# A minibinder for the strand edge of a Burkholderiaceae transposase

The binder covered a largely hydrophobic surface on a transposase from Burkholderiaceae: an exposed β-strand edge, a neighbouring helix and a loop near the N-terminus. All structures and all gains, losses and ties described here were computed, not measured.

Target sequence: MFRFDEGLKVYLHRDPVDFRMGINGLSILVEQAMRLNPMTSALFVFGNRRRDRIKILGWGGNGFWLLLKRLEADRFVWPNGGDTITLTAEQLHWLLDGIDLAVIQKHPQRYYARMS

Starting binder, 64 residues: NFVTEKELKKILSFALQGKVSKMELYEENGETYARIELEGSPKTYIARIKDTPYSLEIDIWEEQ

Folding the sequences together gives this model.
């Protein structure tokens, strides 16, 4: 079961990945490149080169699930930073809405205060 | 199946950041799809769903 509470850990892989990779390829990438446990209570977020698709990998306790979201006429604004970026659930929602996380990081207290 | 219809609505509500007001499942060319409407939004979304005993894959995009 997928959980969306405040304790949810979100790890974003900043560099684009080949979106032909499915659950198996992405779980290996989490383990070997991100050096994290893919079978944990966390979400792992990936983007393609064009930034018009996002994949979210999660562990359901008995198997993986993979969510692919695409924008038909627009692109996700991908964050800058290190190789793996930690997000809150709220920051993930802003990313999914196409909001620039760099703007959010400039004013973090405003966004945390509006946690909805 | 990996997920119930209720759980699918939860995942879709998270991914689309809104309360699902209508979800209509249908089959086309051997694939399972959902047409999704959100409460308070004029937009419609399509999801292609691959639900197996050990995995769930959901591909979502805005219709039109």
């Amino acid at each position: 079961m997928f959980r969306f509470d405040e304790g949810l850990k979100v790890y974003l892989h900043r560099d684009p990945v080949d979106f032909r990779m499915g659950i198996n390829g992405l779980s290996i990438l989490v383990e070997q490149a991100m050096r994290l446990n893919p079978m944990t209570s966390a979400l792992f977020v990936f983007g393609n080169r064009r930034r018009d698709r996002i994949k979210i990998l999660g562990w359901g306790g008995n198997g993986f699930w993979l969510l692919l979201k695409r924008l038909e006429a627009d692109r996700f604004v991908w964050p800058n930073g290190g190789d793996t970026i930690t997000l809150t659930a709220e920051q993930l929602h802003w990313l999914l809405d196409g909001i620039d996380l760099a703007v959010i990081q400039k004013h973090p207290q405003r966004y945390y205060a509006r946690m909805s | 199946n990996f997920v119930t219809e209720k759980e699918l609505k939860k995942i879709l509500s998270f991914a689309l950041q809104g309360k699902v007001s209508k979800m209509e499942l249908y089959e086309e060319n051997g694939e399972t799809y959902a047409r999704i409407e959100l409460e308070g939004s004029p937009k419609t979304y399509i999801a292609r769903i691959k639900d197996t005993p050990y995995s769930l894959e959901i591909d979502i995009w805005e219709e039109q």

In the starting model, L56, I58 and I60 of binder strand 4 made backbone hydrogen bonds along target F64 to R70. Binder helix 1 lay alongside, while binder F2 rested against target N62 to W65. Each variant was made from the baseline, the best design at that point, and compared with it.

## The end of helix 1

Of the starting design and its F14M variant, the better predicted binder was the starting design. Binder F14, in helix 1, had nestled among target F4, L43, L92 and H93, and with methionine the binder could not be placed reliably. A flexible chain may be a poor replacement for a broad, rigid ring here.

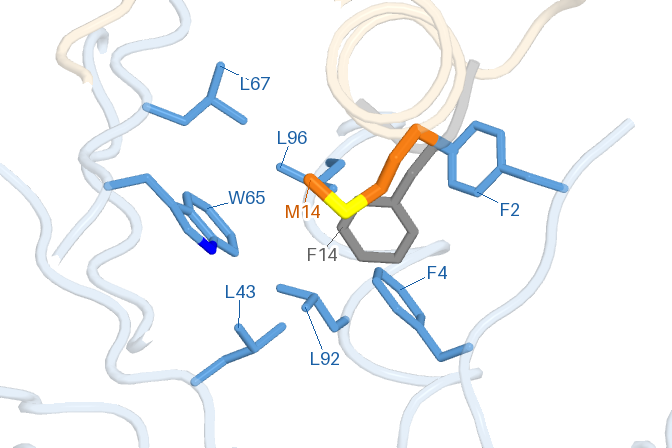
F14M, with the old side chain gray, the new one orange and target residues including F4, L43 and L92 blue. In every panel, a dashed line is a polar contact in that particular model; the text counts only contacts that most of the models share.

Carrying L16N, the binder was predicted to bind more weakly than the baseline. This helix 1 leucine had no consistent target contact, yet asparagine left the binding mode uncertain. Leucine may support the binder's own helix or core.

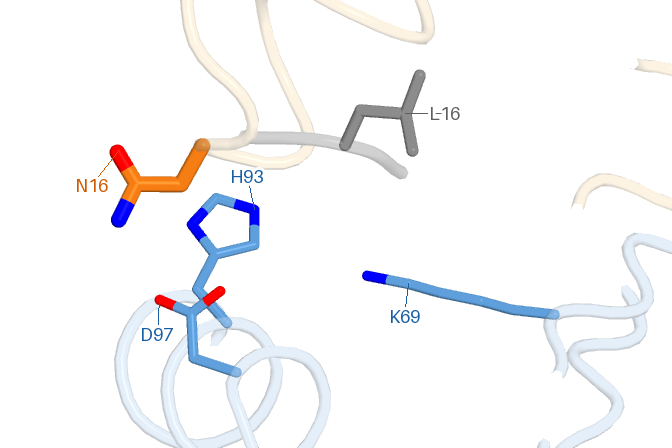
L16N laid onto the earlier design's pose, near target K69, H93 and D97.

Relative to the baseline, F14L weakened the modelled association. No dependable complex emerged once the ring against target F4, L43, L92 and H93 was gone. Since leucine and methionine both fell short, hydrophobicity alone seemed insufficient at this position.

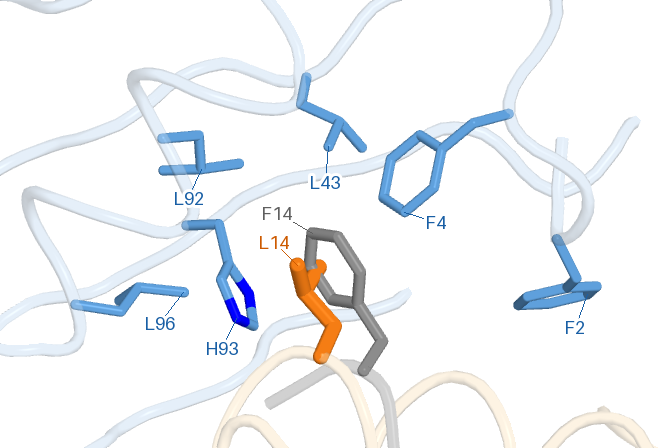
F14L among target F4, L43, L92 and H93.

## The paired strand and its flanks

Set against the baseline, I58V came out far better in predicted binding and was carried forward. In strand 4, both residues made backbone hydrogen bonds with target L66 and L68 and leaned on L67. Valine keeps the β-branching that suits a strand with less bulk, but the unchanged contacts did not explain the gain.

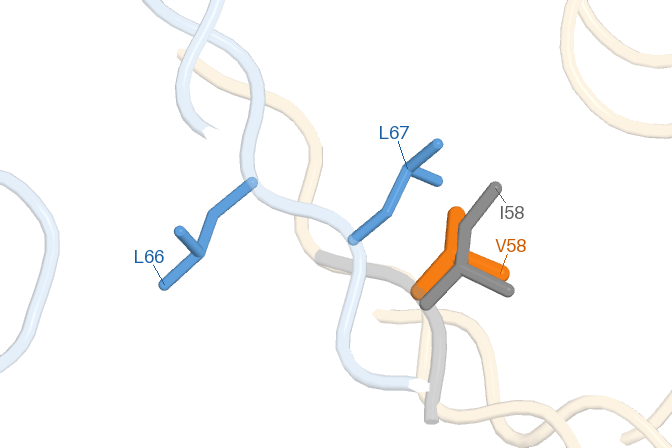
I58V beside target L66 and L67.

The V58E substitution severely compromised predicted affinity. Where valine had paired with the target strand and touched L67, glutamate gave no trustworthy docking. A charge beside that leucine would probably be costly to bury, and glutamate is also less inclined to form a strand.

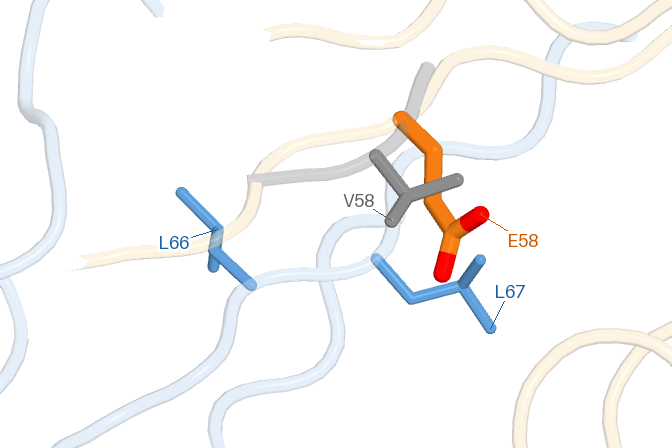
V58E beside target L66 and L67.

Between the baseline and the E7D variant, the baseline was by far the better predicted binder. Either side chain in helix 1 touched target F2, but binder F2 lost target W65 and binder I11 lost target F4, although binder F14 gained target L67. Aspartate, shorter and less suited to helices, may have shifted the surrounding packing.

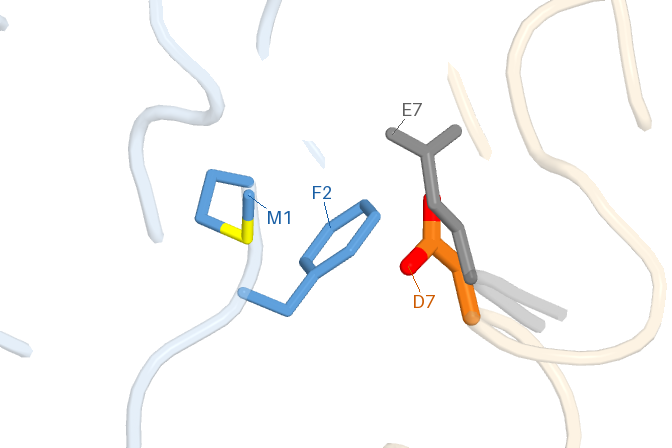
E7D near target M1 and F2.

With L56P, the design was expected to be a much weaker binder than the baseline. Binder L56 had hydrogen-bonded through its backbone to target F64 and L66 and lain against W65; the variant found no convincing placement. Proline lacks an amide hydrogen and restricts the backbone, so it probably disrupted the strand pairing.

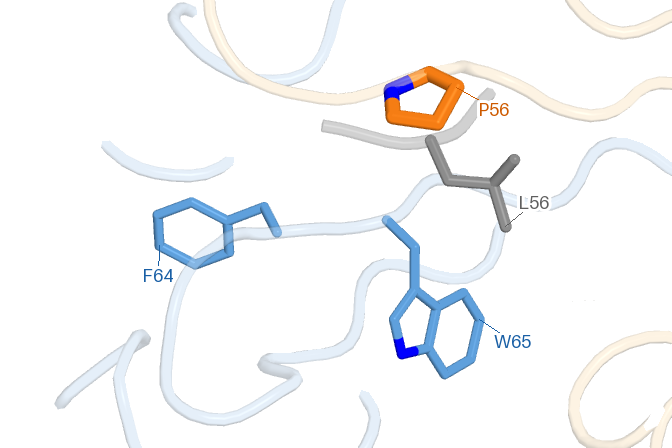
L56P beside target F64 and W65.

Compared with the baseline, V3I loosened the predicted association. This binder loop position still touched target F2, while binder F14 gained target L67 and L96, and binder Q64 gained a hydrogen bond to target E72. These added contacts left the decline unexplained.

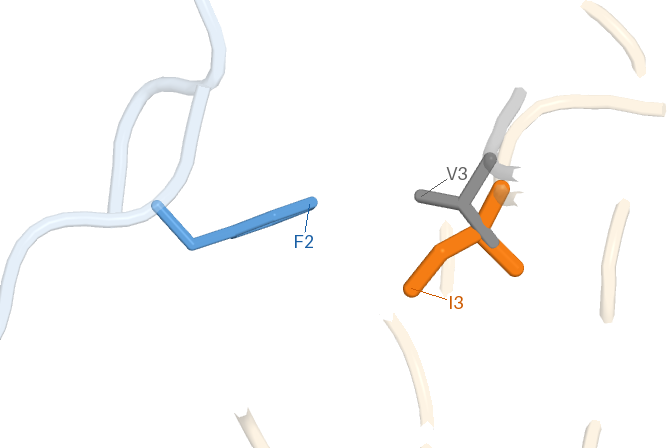
V3I next to target F2.

## The far end of strand 4

For E62N, the computed comparison with the baseline came out worse. Binder E62 had sat near the like charge of target E72, whereas asparagine touched and hydrogen-bonded to that residue. Binder K10 also gained a hydrogen bond to the backbone of target F2. Relieving an apparent repulsion did not help, for reasons the contacts did not reveal.

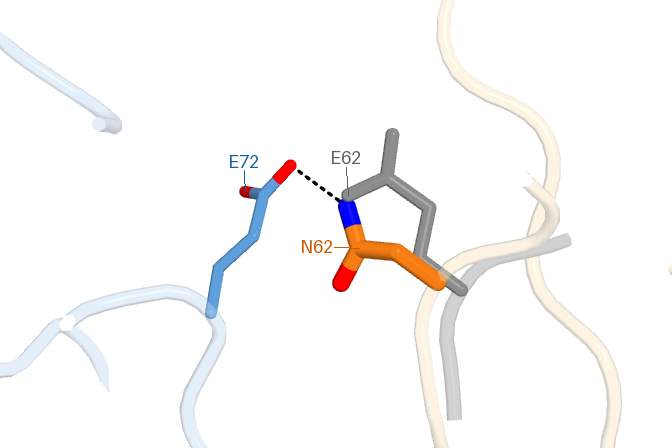
E62N facing target E72.

The E62P substitution reduced predicted affinity. Proline rested against target E72, binder Q64 hydrogen-bonded to the same residue, and binder F14 reached target L96. As both replacements removed the charge and fared worse, glutamate may contribute to overall electrostatics or to the binder's own structure.

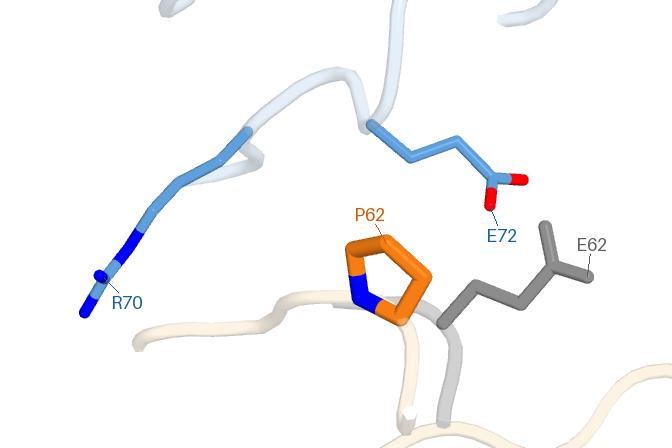
E62P near target R70 and E72.

## The two ends of the target strand

Of the baseline and the binder's F2N variant, the predictions favored the baseline by a wide margin. The loop phenylalanine had covered target N62, G63, F64 and W65, and without it the complex was poorly defined. A small amide presumably could not replace that broad nonpolar contact.

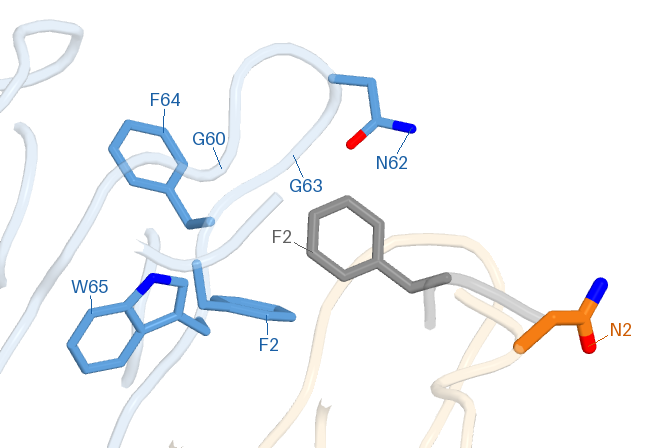
Binder F2N beside target N62, G63, F64 and W65.

Carrying W61Q, the design was a stronger predicted binder and became the baseline, with I58V retained. Tryptophan in strand 4 had simply lain against target R70; glutamine kept that contact and added a hydrogen bond. A polar partner for the arginine plausibly helped, even though binder V58 lost its contact with target L67.

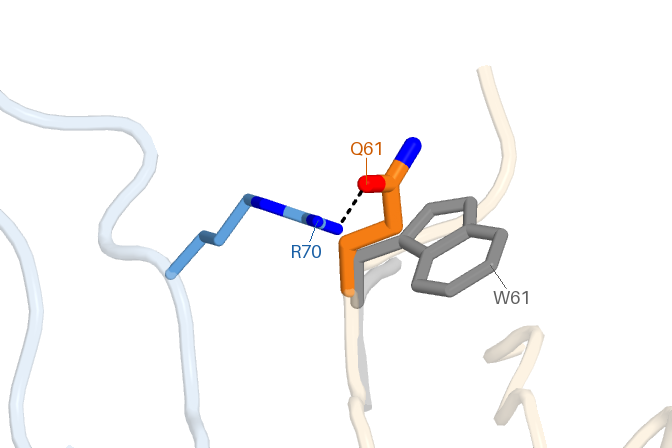
W61Q next to target R70.

## Where helix 1 meets the target helix

Relative to this baseline, A15M weakened the computed association. Alanine in helix 1 had touched only target L67, and methionine also reached target I56, K69 and L96. Binder I11 and V58 gained target L67, but I11 lost target W65 and binder I60 lost L67. The larger side chain may have displaced packing that alanine allowed.

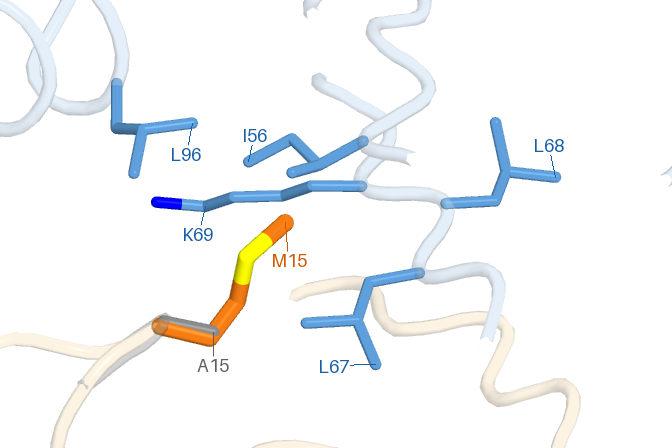
A15M among target I56, L67, K69 and L96.

Judged against the baseline, Q17N was better in predicted binding and was kept alongside I58V/W61Q. In the loop after helix 1, glutamine had touched target H93 and hydrogen-bonded to D97. Asparagine stayed against H93 and moved its hydrogen bond there, suggesting that the shorter amide fitted the histidine well.

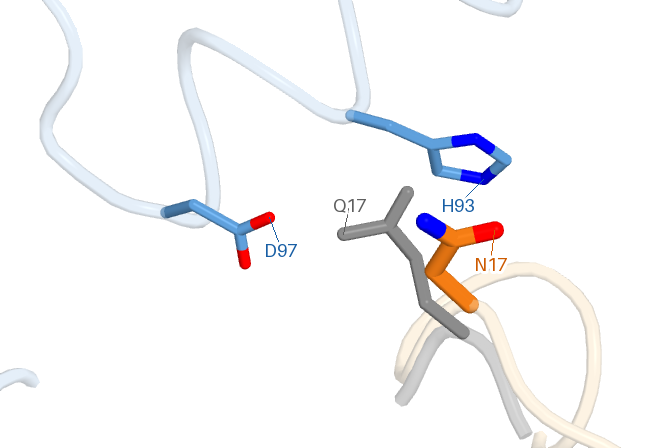
Q17N near target H93 and D97.

## The target strand and the patches beside it

The D59E substitution left predicted affinity about the same and was not retained. Aspartate in strand 4 had contacted target L68 and formed a salt bridge with R70, while glutamate only grazed them. Binder F2 gained target G60, so either that compensated or the salt bridge contributed little.

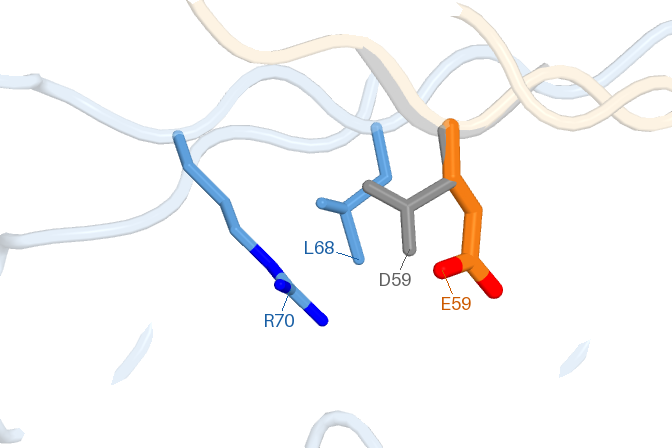
D59E beside target L68 and R70.

Between the baseline and the binder's F2T variant, the baseline was much the stronger in the predictions. Threonine held none of the ring's contacts with target N62 to W65. Binder V3 also lost target F2 and binder N17 lost its hydrogen bond to target H93, though binder E57 gained target L66. As with asparagine, a small polar residue seemed unable to cover this patch.

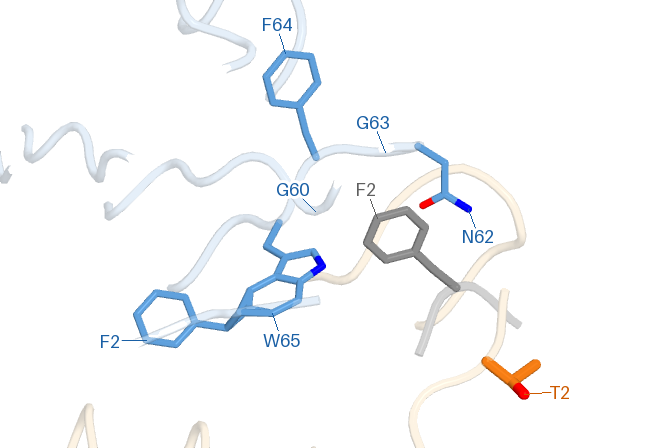
Binder F2T beside target N62, G63, F64 and W65.

With the reversion V58I, the design was predicted to bind about as well as the baseline, and valine stayed. Backbone bonds to target L66 and L68 and contact with L67 appeared in both models, while binder F2 lost target W65. Valine's large earlier advantage did not recur, so it may have depended on the surrounding sequence.

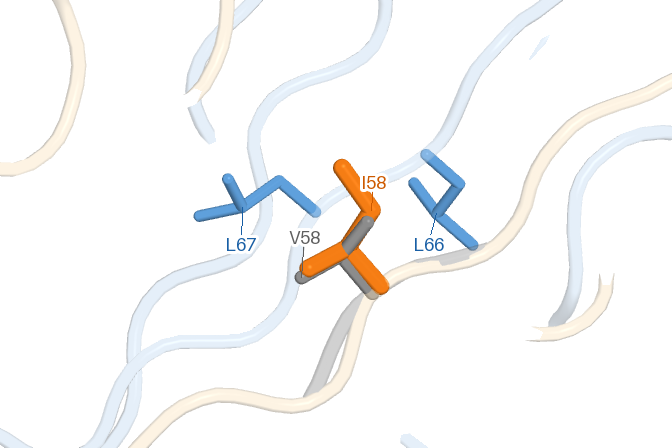
V58I beside target L66 and L67.

Relative to the baseline, I11T greatly weakened the modelled association. Isoleucine in helix 1 had bridged target F2, F4 and W65, whereas threonine only hydrogen-bonded to the backbone of target M1. Binder V3 and E7 both lost target F2, while binder E57 gained target L66. This aromatic cluster appeared to need a larger, nonpolar partner.

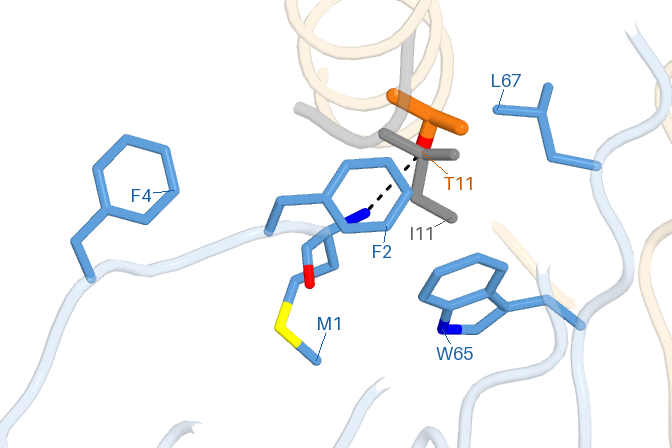
I11T among target M1, F2, F4 and W65.

For L16K, predicted binding came out far worse than the baseline's. In this baseline the helix 1 leucine lay against target K69, and lysine left no reliably docked structure. Charge repulsion may have contributed, but neutral asparagine had also fared worse, which pointed to a need for leucine's nonpolar bulk.

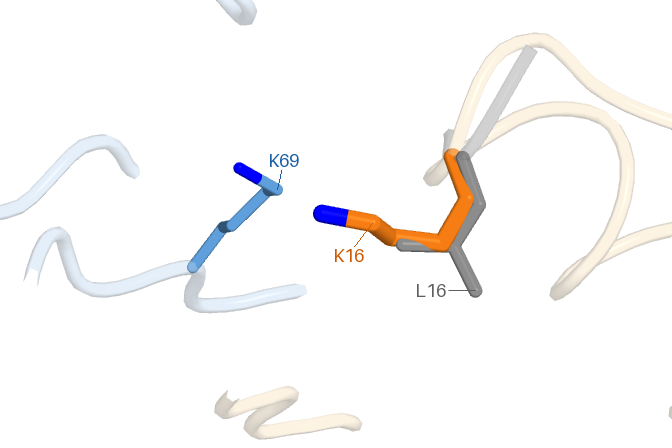
L16K laid onto the earlier design's pose, near target K69.

## The whole interface

The best design carried Q17N/I58V/W61Q. It was predicted to bind far better than the start, and its interface was modelled with confidence.

Final sequence: NFVTEKELKKILSFALNGKVSKMELYEENGETYARIELEGSPKTYIARIKDTPYSLEVDIQEEQ

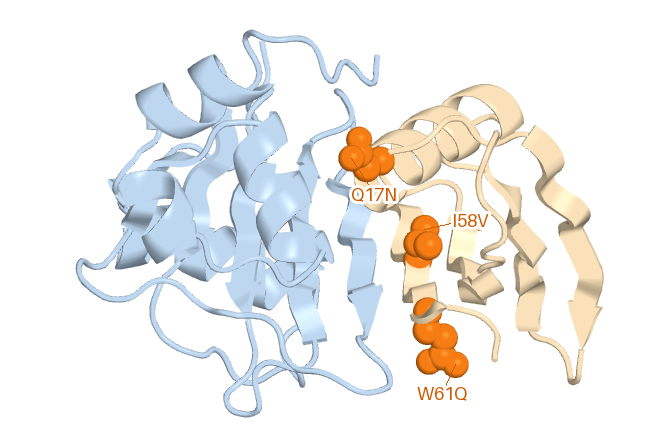
The final complex, with the target pale blue, the binder pale orange and the side chains of Q17N/I58V/W61Q as orange spheres.

The predictions favored a binder that paired with target F64 to R70 through the backbones of L56, V58 and I60, with a β-branched hydrophobic residue at 58, valine being the safer choice. Around that strand, they favored aromatic rings at binder positions 2 and 14, bulky aliphatic residues at 11 and 16, and a small one at 15. At the rim, they preferred amides: binder N17 for target H93 and binder Q61 for target R70. Either acid served at binder position 59, while V3, E7 and E62 did better than the replacements tried.

They disfavored proline or an acid at the strand-pairing positions where these were tried (56 and 58, respectively), polar replacements for the hydrophobic anchors, and extra bulk at 15. Added contacts alone were a poor guide to predicted affinity on this surface.